# Minibinder mutations against Spore-associated protein A

Target, Spore-associated protein A: MQAVGATLTAVGAIGAGLLVTAPAAGAATAGATASYNGVCGSGYKVVNSMPIGSTGTVYLTYNSATGKNCTVTIRNTTGTPTYMVAYVRNIESGADQYDEGDYRSYAGPVYVSARGACVEWGGVIGNLQAWNYGSNCGALAAKAPQKDWFAGQR

Starting minibinder, 68 residues: QRYTASEERLLAADEALQEAQQLGEVTPEILEAFEAAGRRIVEEGLDEKLPPPARFVYKRYQRMLEER

A model of the two together, with the target as the first chain:
Amino acid sequence: MQAVGATLTAVGAIGAGLLVTAPAAGAATAGATASYNGVCGSGYKVVNSMPIGSTGTVYLTYNSATGKNCTVTIRNTTGTPTYMVAYVRNIESGADQYDEGDYRSYAGPVYVSARGACVEWGGVIGNLQAWNYGSNCGALAAKAPQKDWFAGQR
Amino acid sequence: QRYTASEERLLAADEALQEAQQLGEVTPEILEAFEAAGRRIVEEGLDEKLPPPARFVYKRYQRMLEER
Repeated sequence: MQAVGATLTAVGAIGAGLLVTAPAAGAATAGATASYNGVCGSGYKVVNSMPIGSTGTVYLTYNSATGKNCTVTIRNTTGTPTYMVAYVRNIESGADQYDEGDYRSYAGPVYVSARGACVEWGGVIGNLQAWNYGSNCGALAAKAPQKDWFAGQR
Repeated sequence: QRYTASEERLLAADEALQEAQQLGEVTPEILEAFEAAGRRIVEEGLDEKLPPPARFVYKRYQRMLEER
């Protein structure tokens, strides 16, 4: 007969763990820059991006199997509908697409066939914008895109 | 050319404004240059004919006026 009086009741003092001072990290702010959300579809990989102020990012993607670029403009935080645009244009053919509206999270996707061609692309969130007037001109998905937005040439 | 000279000035002024916003250094002069470029678009009757992206930059000008 062995009477072991160990009453180590680990009460899960858990019930109230949700209160927290740690500011309820609130919707888990993912940092200042939104990640690309995959909306261009299977096979599209990000090849360039530009911040739109501190409110979001416009992404340029490319699918080497289809030869298309796709642009999507994504807010850092989903919220009240806000004026947004996503835009892409093949500079050589002149083909373009845009999506314009009041959106909660993103504008786009928009597509253009652009294998081997430079694209003009950008996006709008509210009164902030970012534009690139010619990039990703072909051969290798522009692993090192050049900053070339000085307007002197246009 | 895709853009007229006035449209190119609007795009250049917008680019300067965006750069200043990213650096936290927007000055009255940069804002004024952008607003002047937008007024020129209206004065020349270009506002109904703008191709993207100038159309969207012009809409930014309009929204800035509404906020004032």

The site lay mostly on the target's β-strands, where aromatic and aliphatic residues (Val85, Tyr87, Tyr98, Leu128, Trp131) mixed with polar and charged ones (Arg89, Glu100, Glu120, Gln129). Target loops supplied Asn127 and Tyr133, and a helix supplied Trp149 and Phe150. All complexes were modeled, and all binding outcomes were predictions rather than measurements.

Round 1. With p.Val57Ala introduced into helix 3, the binder's predicted affinity fell. Neither the starting design nor this variant with a smaller side chain could be placed reliably on the target, so contacts offered no explanation. The starting design remained the current lead.

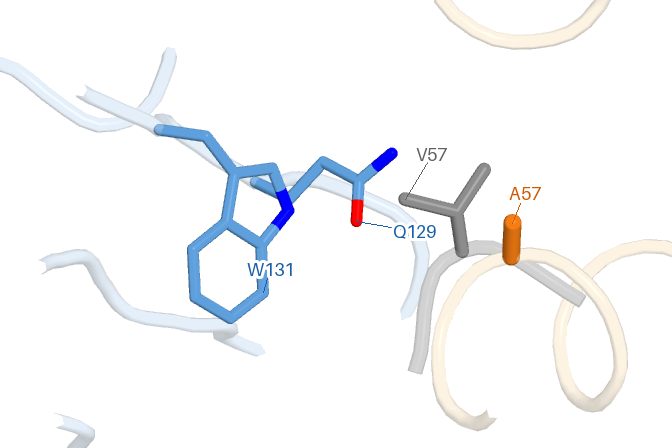
Binder p.Val57Ala with target Gln129 and Trp131, the old side chain in gray, the new one in orange and target residues in blue. Throughout, dashed lines are the polar contacts of just the one model drawn; the text counts only contacts that most of the models share.

Round 2. Computationally, the binder carrying p.Gln1Ile + p.Phe56Asn bound less favorably than the current lead. The N-terminus became more hydrophobic and helix 3 lost an aromatic ring, but the binding mode stayed uncertain and the decline went unexplained. The pair was dropped.

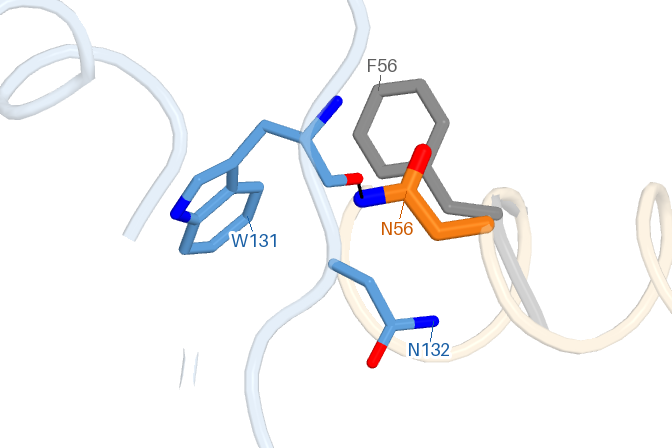
Binder p.Phe56Asn with target Trp131 and Asn132, the old binder overlaid on the new pose.

Round 3. Carrying p.Gln18Met, the modeled complex appeared more stable than that of the current lead. The binder now had a defined position, with Met18 in helix 1 resting against target Gln129. A flexible nonpolar side chain may have helped the helix settle on that strand in this sequence context. The variant became the current lead.

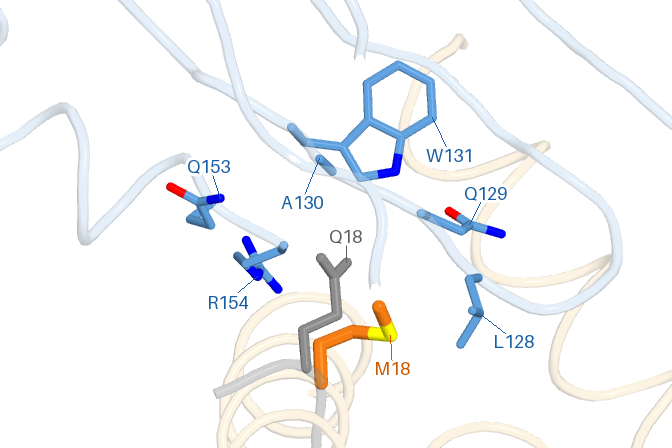
Binder p.Gln18Met with target Leu128, Gln129, Ala130 and Trp131.

Round 4. Under p.Met18Gln + p.Phe56Gln, predicted affinity went down sharply. Binder Met18 had contacted target Gln129, while binder Phe56 had nestled among target Val85, Tyr98, Glu100 and Trp131 and made a backbone hydrogen bond to Gln129. With both replaced, no dependable binding mode remained. The two effects could not be separated, and neither mutation was kept.

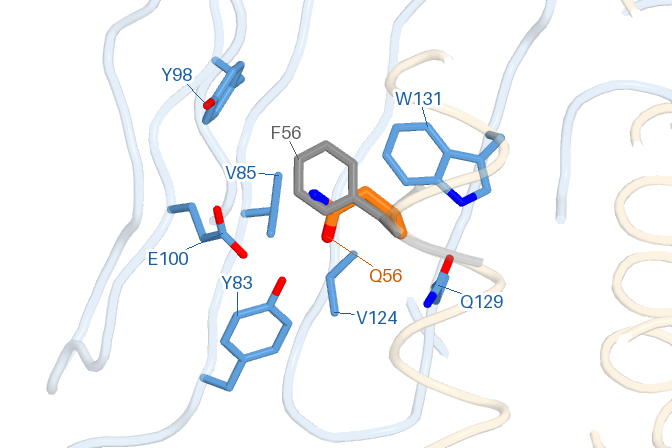
Binder p.Phe56Gln overlaid on the earlier pose, with target Val85, Tyr98, Glu100 and Trp131.

Round 5. With p.Glu15Gln + p.Pro53Tyr introduced, computed affinity fell steeply. Binder Glu15 had only grazed target Phe150 and Ala151, whereas Pro53, early in helix 3, had fitted against target Glu120, Trp131 and Tyr133. The variant had no clear placement, possibly because tyrosine was too bulky for the space that proline occupied. The current lead stood.

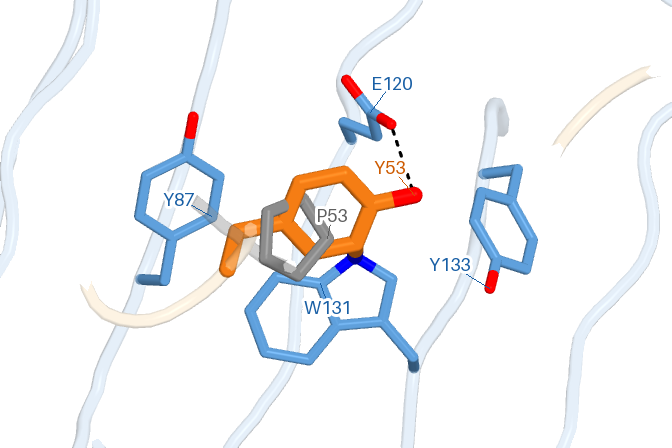
Binder p.Pro53Tyr with target Tyr87, Glu120, Trp131 and Tyr133.

Round 6. The binder carrying p.Gln22Met + p.Arg55Trp was predicted to bind less favorably than the current lead. Gln22 in helix 1 had brushed target Pro51 and Gly53, and Arg55 in helix 3 had lightly touched target Tyr98. Such marginal contacts did little to explain why the more hydrophobic variant lacked a settled position. It was set aside.

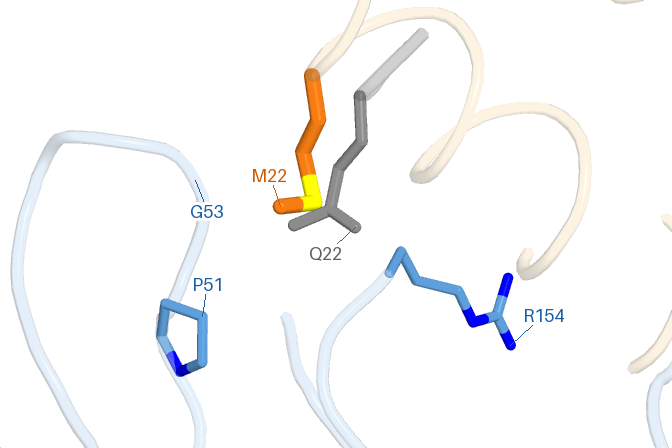
Binder p.Gln22Met with target Pro51, Gly53 and Arg154.

Round 7. Carrying p.Arg55Leu + p.Phe56Asn, the modeled complex appeared far less stable than that of the current lead. Its geometry became uncertain, and the pair was discarded. Binder Arg55 had scarcely reached target Tyr98, so the likelier cause was that a small, polar asparagine could not cover target Val85, Tyr98 and Trp131 as the phenyl ring had.

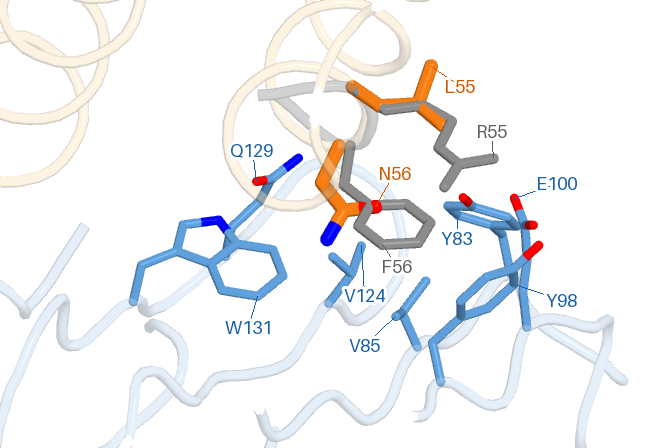
Binder p.Arg55Leu + p.Phe56Asn overlaid on the earlier pose, with target Val85, Tyr98 and Trp131.

Round 8. Under p.Glu15Arg + p.Pro52Leu, expected affinity went down. One mutation reversed a charge near target Phe150 and Ala151, and the other removed a loop proline that had leaned on target Tyr87. That rigid residue may have shaped the approach to helix 3, but the variant gave no reliable complex in which to check this. It was not retained.

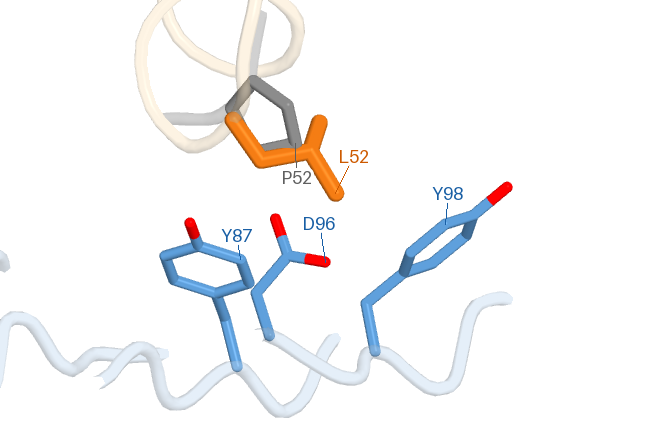
Binder p.Pro52Leu with target Tyr87, Asp96 and Tyr98.

Round 9. With p.Arg55Lys + p.Phe56Val introduced, predicted affinity fell heavily. The binder lost its defined placement even though lysine preserved the charge and valine the nonpolar character. A short, branched side chain probably could not span the patch between target Tyr98 and Trp131, and valine also tends to suit helices poorly. The current lead was unchanged.

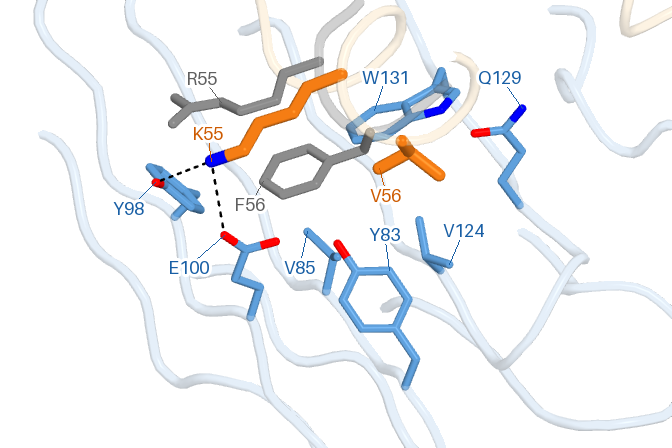
Binder p.Arg55Lys + p.Phe56Val with target Val85, Tyr98, Glu100 and Trp131.

Round 10. Computationally, the binder carrying p.Glu15Asp + p.Gln21Met bound more favorably than the current lead. In helix 1, Met21 packed against target Leu128, which glutamine had only skimmed, and the faint contacts of position 15 moved to target Gln146 and Lys147. Binder Leu11 also met target Phe150, and binder Arg55 gained a hydrogen bond to target Tyr98. The nonpolar match with Leu128 plausibly helped, though it was not tested alone. Both mutations were carried forward.

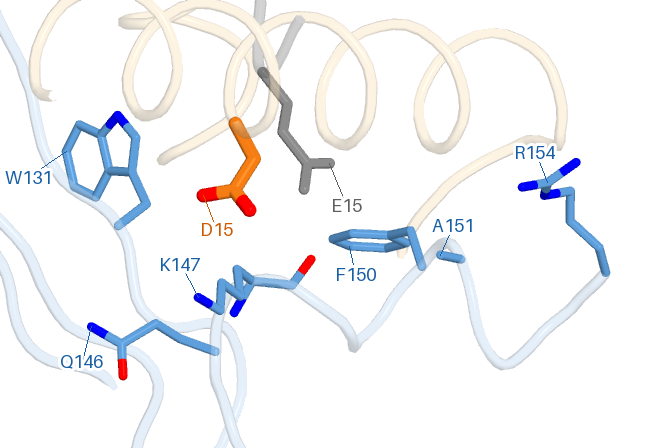
Binder p.Glu15Asp with target Gln146, Lys147, Phe150 and Ala151.

Round 11. Carrying p.Phe56Leu + p.Lys59Glu, the modeled complex appeared much less stable than that of the current lead. Binder Lys59 had formed a salt bridge with target Glu100, which a glutamate would be expected to repel. Leucine also lacked the flat ring that had lain among target Val85, Tyr98 and Trp131. Either change could have cost the binder its defined position, and both were dropped.

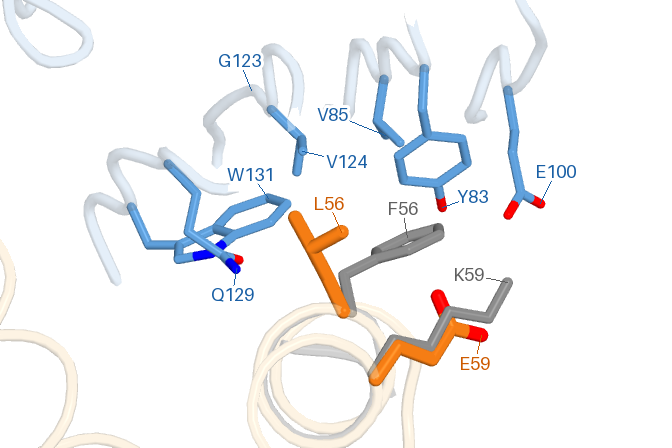
Binder p.Phe56Leu + p.Lys59Glu overlaid on the earlier pose, with target Val85, Glu100 and Trp131.

Round 12. Under p.Glu8Arg + p.Arg60Leu, predicted affinity went up sharply. Glu8 in helix 1 had lacked a steady partner, whereas Arg8 lay against target Trp149 and Gln153, consistent with arginine's preference for aromatic faces. In helix 3, Leu60 contacted target Asn127, while Arg60 had contacted Gln129. Binder Tyr3 also reached target Trp149, and binder Glu67 lost a hydrogen bond to target Asn127. Neither mutation could be credited alone, and both entered the current lead.

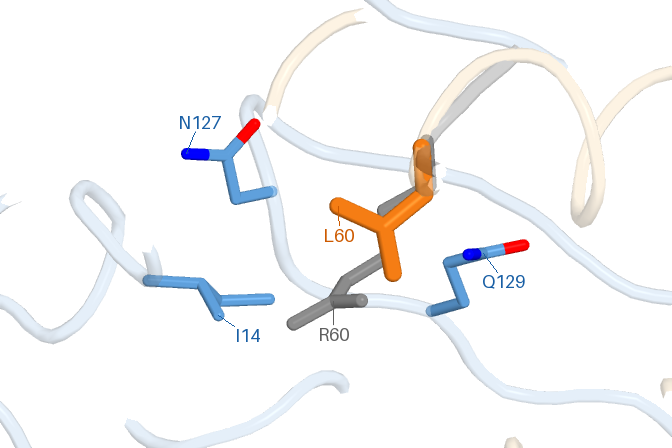
Binder p.Arg60Leu with target Ile14, Asn127 and Gln129, the old binder overlaid on the new pose.

Round 13. With p.Phe56Gln introduced alone, computed affinity fell steeply. The ring's packing against target Val85, Tyr98, Glu100 and Trp131 gave way to an uncertain binding mode. This isolated the importance of binder Phe56 and suggested that a polar amide was a poor substitute on this largely aromatic patch. Phenylalanine stayed.

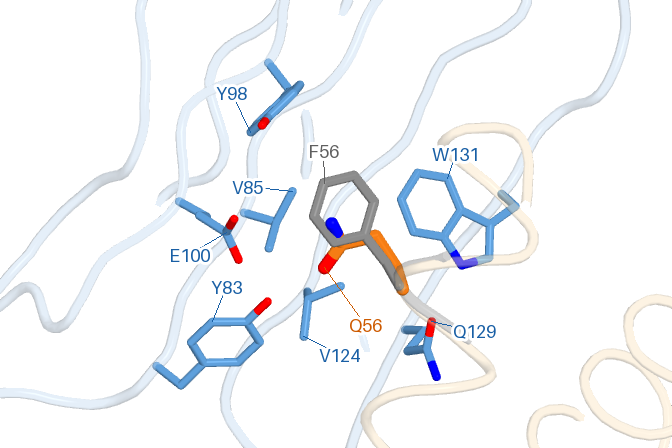
Binder p.Phe56Gln overlaid on the earlier pose, with target Val85, Tyr98, Gln129 and Trp131.

Round 14. The binder carrying p.Asp14Asn + p.Met18Gln was predicted to bind more favorably than the current lead. Asn14 in helix 1 kept aspartate's hydrogen bond to target Gln129. Gln18 packed against target Leu128 and Gln129 as methionine had, and its amide added hydrogen bonds to the backbone of Asn127 and Gln129. Binder Asp15 gained packing and a hydrogen bond with target Tyr133, and binder Met21 renewed its packing with target Leu128. Meanwhile, binder Leu11 left target Trp149 and Phe150, and binder Val57 left target Trp131. Given round 3, the preference at position 18 seemed to depend on the surrounding sequence, although Asn14 might have supplied the gain. Both mutations were kept.

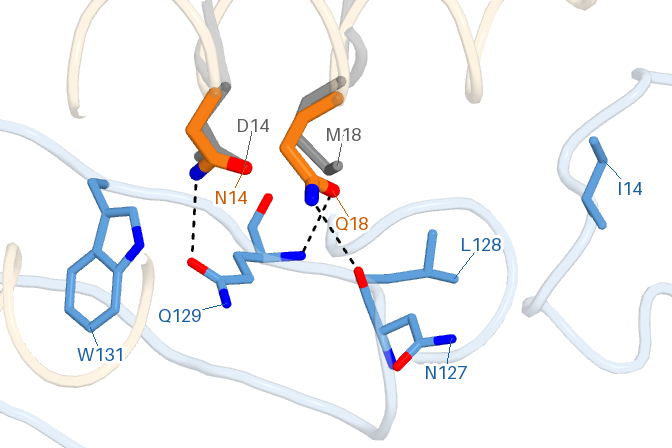
Binder p.Asp14Asn + p.Met18Gln with target Asn127, Leu128, Gln129 and Trp131.

Round 15. Carrying p.Tyr3Asn + p.Arg8Val, the modeled complex appeared far less stable than that of the current lead. Tyr3, in the binder's N-terminal loop, had hydrogen-bonded to target Glu120, while Arg8 by now only grazed target Trp149. Neither replacement found a lasting partner. The binder shifted, bringing its Ala13 to target Phe150 and its Asn14 to target Lys147 and Asp148, while its Arg2 left target Tyr87 and Arg89. The shorter side chains may have loosened the N-terminal attachment, and they were rejected.

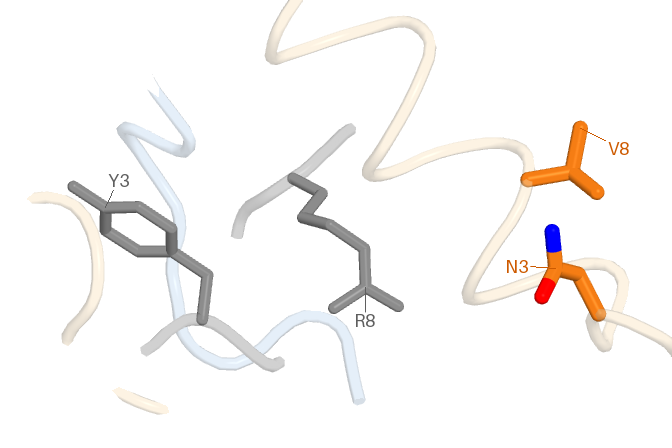
Binder p.Tyr3Asn + p.Arg8Val, the old binder overlaid on the new pose, with no target residue near enough to draw.

Round 16. Under p.Arg2Pro + p.Phe56Gln, predicted affinity went down. Binder Arg2 had made a salt bridge to target Glu120 and a hydrogen bond to Tyr87, despite lying against the like-charged Arg89, and proline kept none of this. In a shifted complex, binder Gln56 retained contact with target Trp131 and Gln129 but traded Val85, Tyr98 and Glu100 for Val124 and a hydrogen bond to Tyr83. Binder Pro53 left target Tyr133 and reached Tyr87. The new contacts apparently did not offset the losses, and the current lead stood.

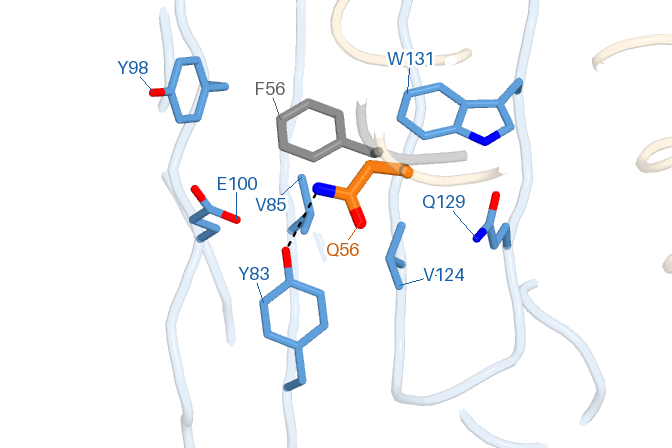
Binder p.Phe56Gln with target Tyr83, Val85, Tyr98, Val124 and Trp131.

The best design overall came from round 14: QRYTASERRLLAANDALQEAMQLGEVTPEILEAFEAAGRRIVEEGLDEKLPPPARFVYKLYQRMLEER

It carried p.Glu8Arg + p.Asp14Asn + p.Glu15Asp + p.Gln21Met + p.Arg60Leu. It was predicted to bind far better than the starting design, through a confidently modeled interface.

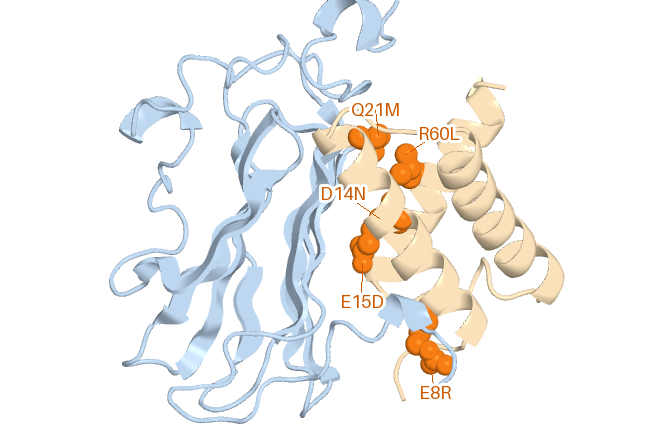
The whole final complex, with the target in pale blue, the binder in pale orange and side chains that differ from the start as orange spheres.

The predictions favored an aromatic anchor at binder position 56, with phenylalanine covering target Val85, Tyr98 and Trp131. Around it, the favored design kept compact prolines at 52 and 53 against target aromatic rings, Arg55 bonded to target Tyr98, and Lys59 opposite target Glu100. Binder Leu60 and Arg63 met target Asn127.

On helix 1, the predictions favored hydrogen-bonding side chains at 14, 15 and 18, facing target Asn127, Gln129 and Tyr133, and a nonpolar Met21 on target Leu128. Binder Arg2 and Tyr3 tied the N-terminus to target Glu120. Binder Arg8 arrived with the large gain but ended with little contact.

The predictions disfavored smaller or polar replacements for Phe56, an acid at 59, bulkier residues in place of the two prolines, and shorter side chains at 2, 3 and 8. Of these, only the cost of replacing Phe56 was shown by a single mutation, and the rest were inferred from pairs.